Side-chain swaps in a nanobody against archaeal large ribosomal subunit protein eL30

Target, eL30: MDMDRALKIAMRTGKVLLGAKEAIKSIKRGQAKVVVVASNCPSWIKEKLEGVKVIEYDGLNTELGPACGKPFAVSVLTIVDPGESGLVKGKEG

Starting nanobody, numbered sequentially along the chain: QVQLVESGGGPVEAGGSLRLSCAASGRTSSIDAMAWFRQAPGKEREFLSVLVEDLNFTSIADSVKGRFTMSRDPAKITVYLQMNGLKPEDTAVYYCAAYRRSRYLRYTSASQYDDWGQGTQVTVSS

Nothing was measured in a laboratory: all structures and effects on binding are computational predictions.

(1) The first mutant carried L55->I in CDR2, and its predicted binding was weaker than that of the starting design, which remained the baseline. The leucine had rested against the target's hydrophobic V34, I55, L87 and V88. With isoleucine, no reliable binding pose emerged. Since the two residues are isomers, branching nearer the backbone may have spoiled the fit.

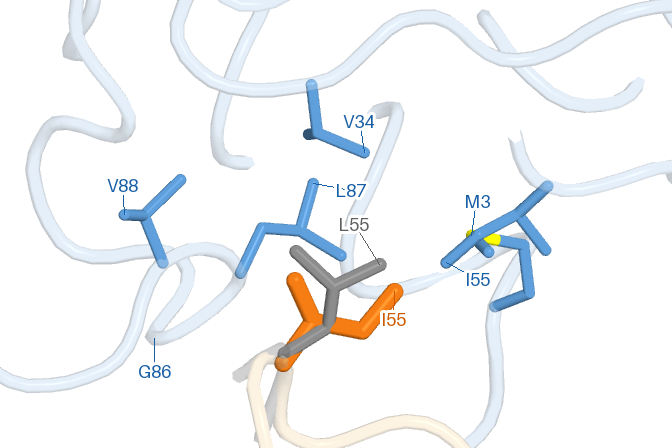
L55->I near target V34, I55, L87 and V88, with the old side chain gray, the new one orange and target residues blue. In every panel, a dashed line is a polar contact in that particular model; only those that persist from model to model count as bonds in the text.

(2) With V52->I and F57->L in CDR2, the complex was predicted to be more stable, and this mutant became the baseline. The valine had only grazed target K53, whereas the longer isoleucine reached target I55. At position 57, leucine kept phenylalanine's contacts with target M3 and L87 and exchanged I55 for M1. Binder N56 also gained a backbone hydrogen bond to M1. Neither swap could be credited alone.

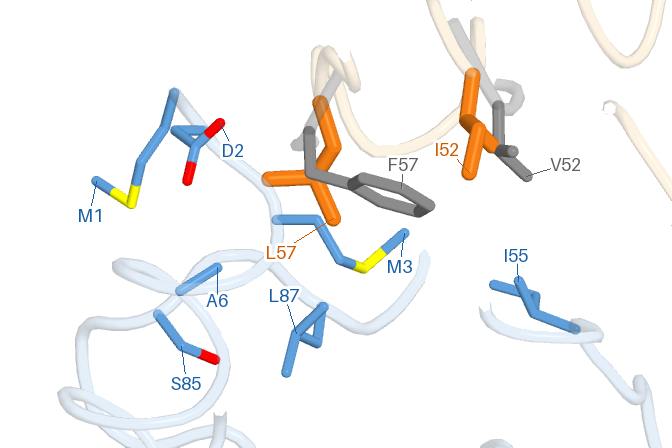
V52->I and F57->L near target M1, M3, I55 and L87.

(3) After L105->Y in CDR3, modelled binding was far worse than the baseline's. L105 had paired its backbone with V54 and E56 of a target strand while lying against target I55. The mutant could not be placed with confidence, perhaps because a bulky ring disturbed this close pairing.

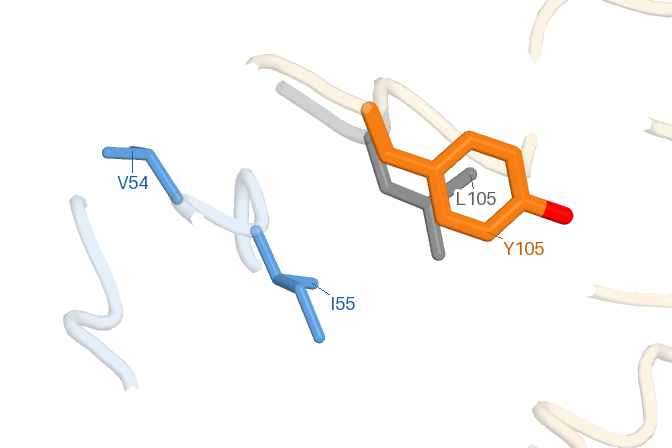
L105->Y beside target V54 and I55.

(4) The mutant combining I52->V with R103->Y in CDR3 had weaker predicted binding than the baseline. I52 had touched target I55, while R103 had lain against target G51 and made a backbone hydrogen bond to V54. No dependable pose was obtained, and either swap might have been responsible.

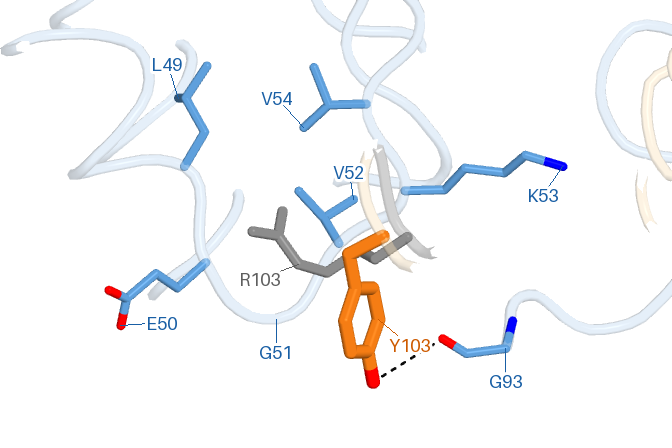
R103->Y near target residues L49 to V54.

(5) Given Y104->V in CDR3, the complex was expected to be far less stable. The tyrosine had covered target V37, K46 and V54 and had both touched and hydrogen-bonded to E56. Valine offers neither that reach nor a hydrogen-bond donor in its side chain, which may explain why the mutant's pose was uncertain.

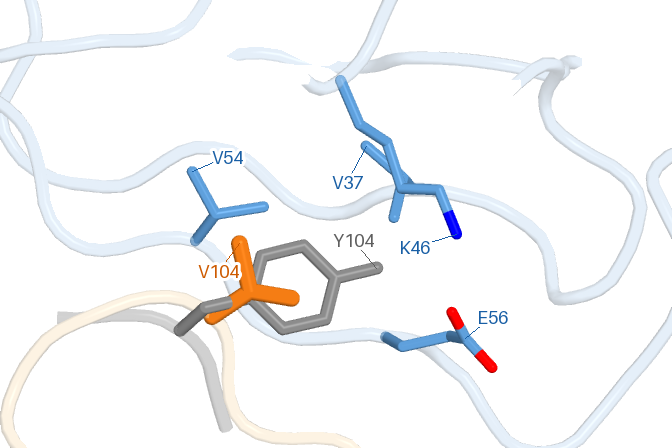
Y104->V near target V37, K46, V54 and E56.

(6) Binding after R103->V alone was computed to be worse than the baseline's. The backbone bond to target V54 survived, but the contact with G51 disappeared, and binder R106 came near the similarly charged target K46. The arginine side chain therefore seemed to contribute something beyond the backbone pairing.

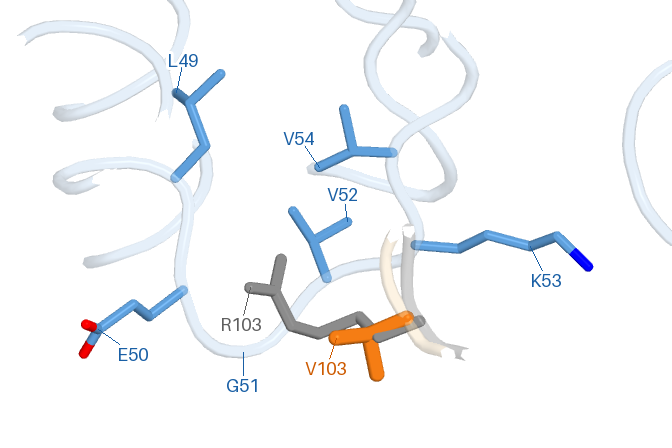
R103->V beside target E50, G51, V52 and V54.

(7) For the L55->M mutant, predicted binding was far stronger, and it became the baseline. Leucine had by then been touching target L87 and V88, whereas methionine lay against I55 and L87. Its flexible, unbranched chain plausibly fitted this hydrophobic patch better than either leucine or isoleucine. Elsewhere, binder S102 gained a backbone hydrogen bond to target K53, while binder D54 lost its salt bridge to that lysine.

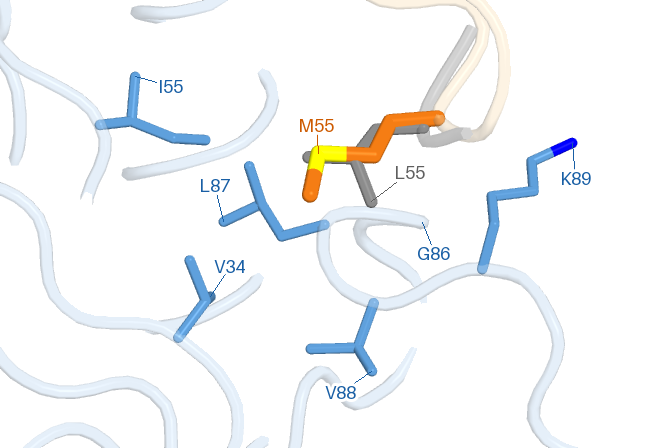
L55->M near target V34, I55, L87 and V88.

(8) With N56->I in CDR2 and L105->Y, the complex was predicted to be far less stable than the new baseline, and no trustworthy pose was found. N56 had made a backbone bond to target M1, and L105 had paired with the target strand. Because L105->Y had already been damaging alone, little could be concluded about N56->I.

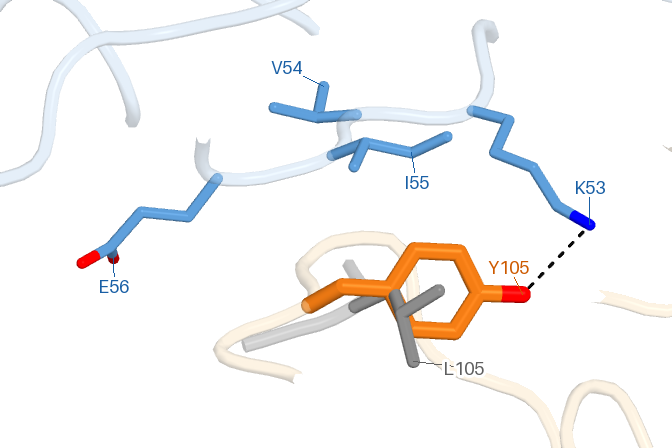
L105->Y alongside target K53, V54, I55 and E56.

(9) After D32->W in CDR1 and Y104->W, modelled binding was far worse. Tryptophan at 32 touched target K53 but could not reproduce aspartate's salt bridge, although binder D54 regained its own. W104 still hydrogen-bonded to target E56 and touched K46 and V54, but its packing moved from E56 to L49. The bond from binder S102 to K53 and the contact of binder L57 with target M1 were also lost. The cost could not be divided between the swaps.

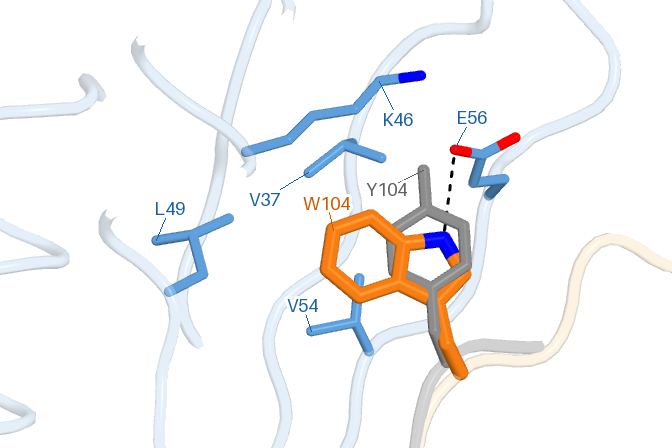
Y104->W near target K46, L49, V54 and E56.

(10) The mutant carrying I52->V and R103->E had far weaker predicted binding and no settled pose. In the baseline, I52 touched target I55, and R103 lay against target V52 while hydrogen-bonding to the backbone of L49 and V52. Glutamate cannot donate such bonds to carbonyl oxygens, a plausible cause, although the shorter residue at binder position 52 may have contributed.

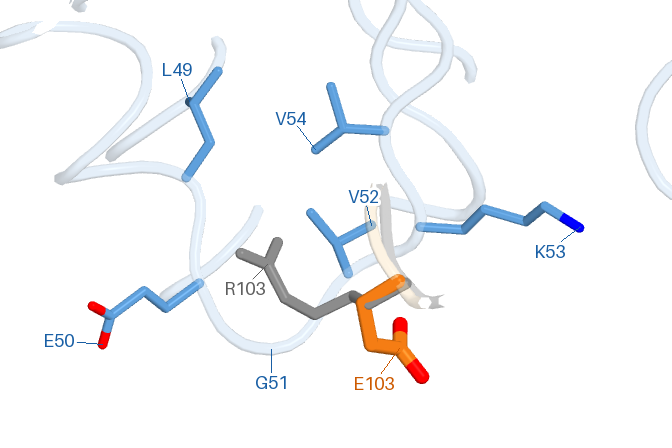
R103->E near target L49, E50, V52 and V54.

(11) Given L57->T and R103->F, the complex was expected to be far less stable. Of leucine's target partners, M1, M3 and L87, the smaller threonine kept only M3. Phenylalanine retained the backbone bond to target V54 but lost arginine's hold on L49 and V52. Binder D32 and S102 also released target K53, which D54 took up. Both swaps thinned the interface, so either might account for the result.

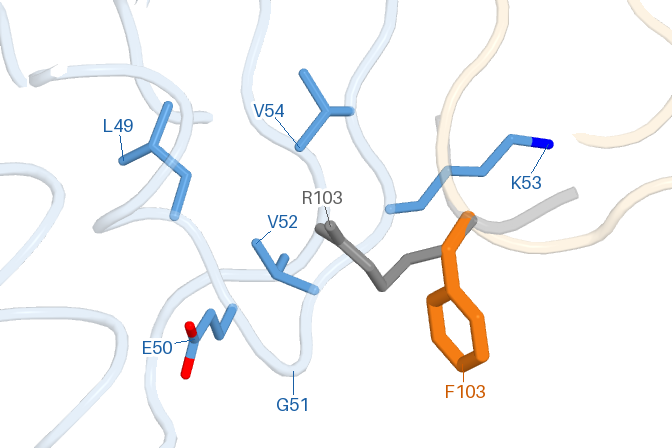
R103->F beside target L49, V52, K53 and V54.

(12) Binding after Y99->S and T108->W, both in CDR3, was predicted to be better, and this mutant became the baseline. Position 99 made no lasting target contact before or after. T108 had touched only target D58, whereas tryptophan spread over S39, E56 and D58 and hydrogen-bonded to E56 and the backbone of E56 and Y57. Binder Y107 gained contacts with target M3, E56 and Y57, while L105 left I55. The contacts pointed to W108, though an indirect effect of S99 remained possible.

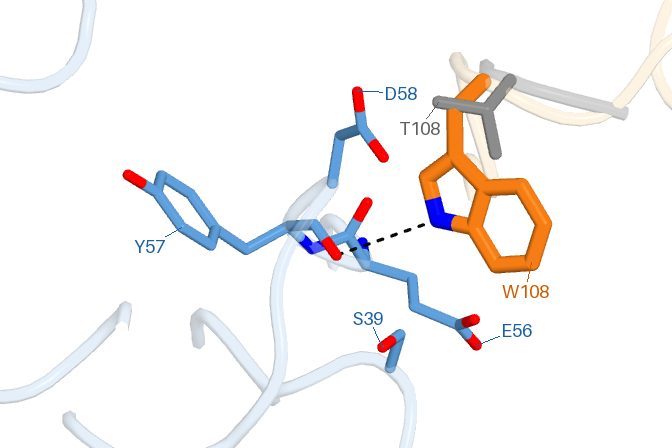
T108->W near target S39, E56, Y57 and D58.

(13) For the mutant with T58->N in CDR2 and W108->Q, computed binding was far weaker than the baseline's. N58 preserved the backbone bonds to target M1 and M3. Q108 still bonded to target E56 and touched D58, but lost the packing against S39 and E56 and the bonds to the target backbone. Binder Y107 also left E56. Loss of the broad indole ring seemed the likelier cause, though it was not isolated.

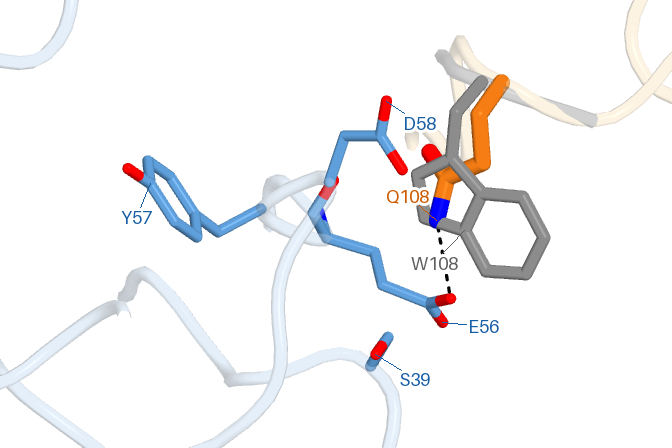
W108->Q beside target S39, E56, Y57 and D58.

(14) With L105->H and W108->K, the complex was predicted to be far less stable, and its arrangement was uncertain. One swap placed a polar ring at the pairing with target V54 and E56, and the other removed the indole covering S39, E56 and D58. Any attraction between lysine and those acidic residues apparently did not compensate.

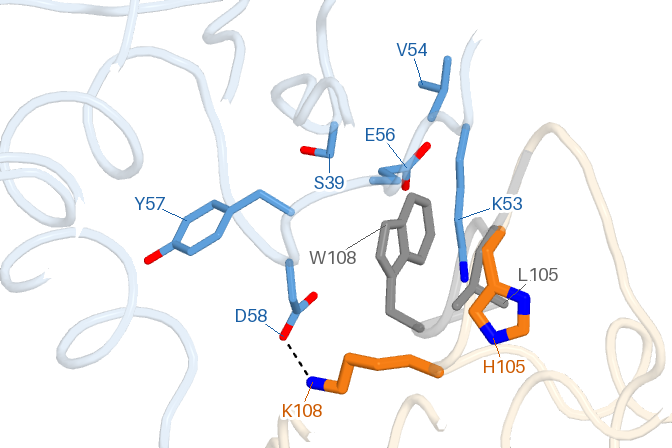
L105->H and W108->K near target S39, V54, E56 and D58.

(15) After S102->I in CDR3, modelled binding was far worse. The backbone bond to target K53 persisted, but binder R103 lost its packing against target V52, and framework R72 approached the similarly charged target K89. These modest changes did not readily explain so large a drop, and the branched side chain may have strained the loop.

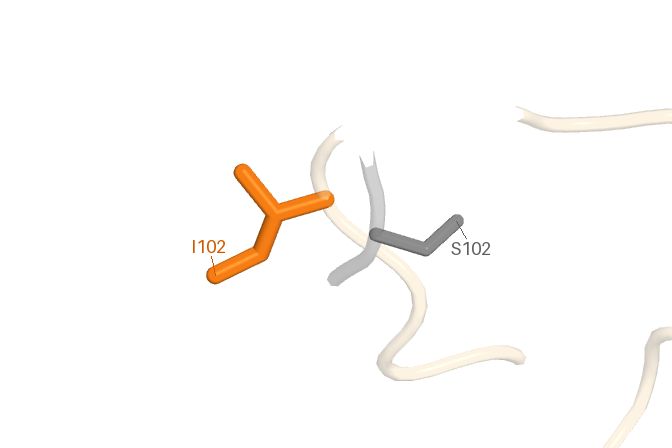
S102->I, with no target residue close enough to be drawn.

(16) The L57->Y mutant had far weaker predicted binding. Tyrosine kept target M3 and L87 but lost M1, and other CDR2 contacts changed. Binder N56 moved from target M1 to G86 and K89, T58 lost its backbone bond to M3, and I52 left target I55. Framework R72 again neared K89. The larger, polar-tipped ring appeared to displace the loop from the target's N-terminus.

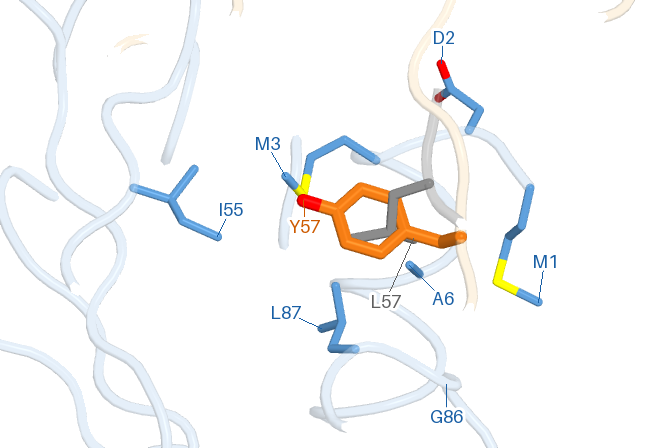
L57->Y near target M1, M3, I55 and L87.

(17) Given S102->V and Y104->T, the complex was expected to be less stable. V102 kept the backbone bond to target K53, but T104 touched only V54, giving up K46 and E56. Binder R103 also lost its bond to the backbone of target V52. Threonine's hydroxyl presumably could not reach as far as tyrosine's, although either swap could have been costly.

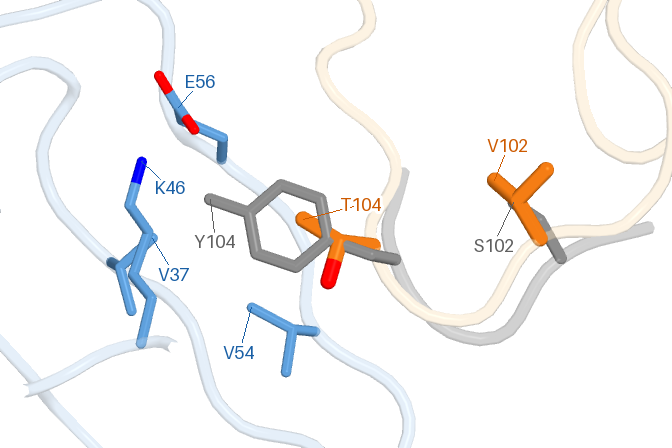
S102->V and Y104->T, shown with target V37, K46, V54 and E56.

(18) Binding after Y104->I was predicted to be far worse than the baseline's, and no credible pose was obtained. Like valine, isoleucine lacks the ring that had spanned target K46, V54 and E56 and the hydroxyl that had bonded to E56. Hydrophobicity alone seemed insufficient here.

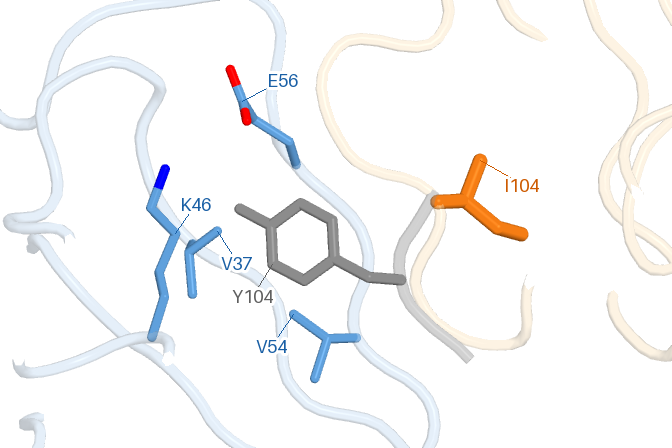
Y104->I near target V37, K46, V54 and E56.

The best design was mutant 12, which carried V52->I, L55->M, F57->L, Y99->S and T108->W. It had a confidently modelled interface and far better predicted binding than the starting nanobody.

Final sequence: QVQLVESGGGPVEAGGSLRLSCAASGRTSSIDAMAWFRQAPGKEREFLSVLIEDMNLTSIADSVKGRFTMSRDPAKITVYLQMNGLKPEDTAVYYCAASRRSRYLRYWSASQYDDWGQGTQVTVSS

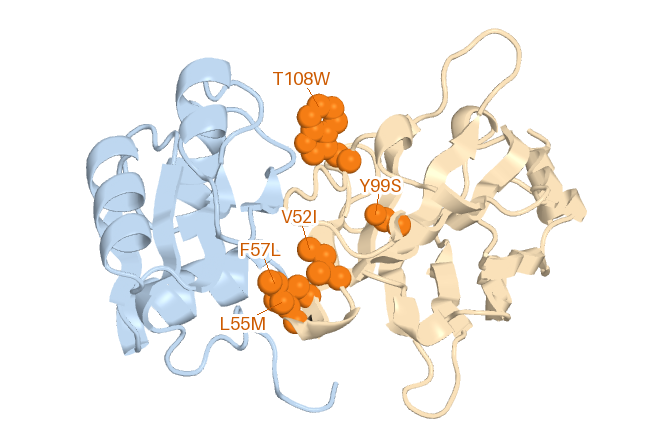
The final complex, with the target pale blue, the binder pale orange and side chains differing from the start as orange spheres.

Overall, the predictions favored a binder whose CDR3 paired backbone to backbone with the target strand from V54 to E56. Along it, they preferred a small serine at 102, arginine at 103 to bond to the target's L49–V52 loop, tyrosine at 104 to reach K46 and E56, and leucine at 105. Y107 and a broad, hydrogen-bonding tryptophan at 108 extended the interface to target D58.

In CDR2, they favored non-aromatic hydrophobic side chains against target M1, M3, I55 and L87: methionine at 55 most clearly, with isoleucine at 52 and leucine at 57 supported as a pair. The best design also retained backbone bonds from N56 and T58 to the target's N-terminus and the salt bridge from D32 to target K53. The predictions argued against β-branched residues at binder positions 55, 102, 103 and 104 and against tyrosine at 57 or 105, and, less directly, against replacing R103 with an acidic or aromatic residue or W108 with a slimmer polar one.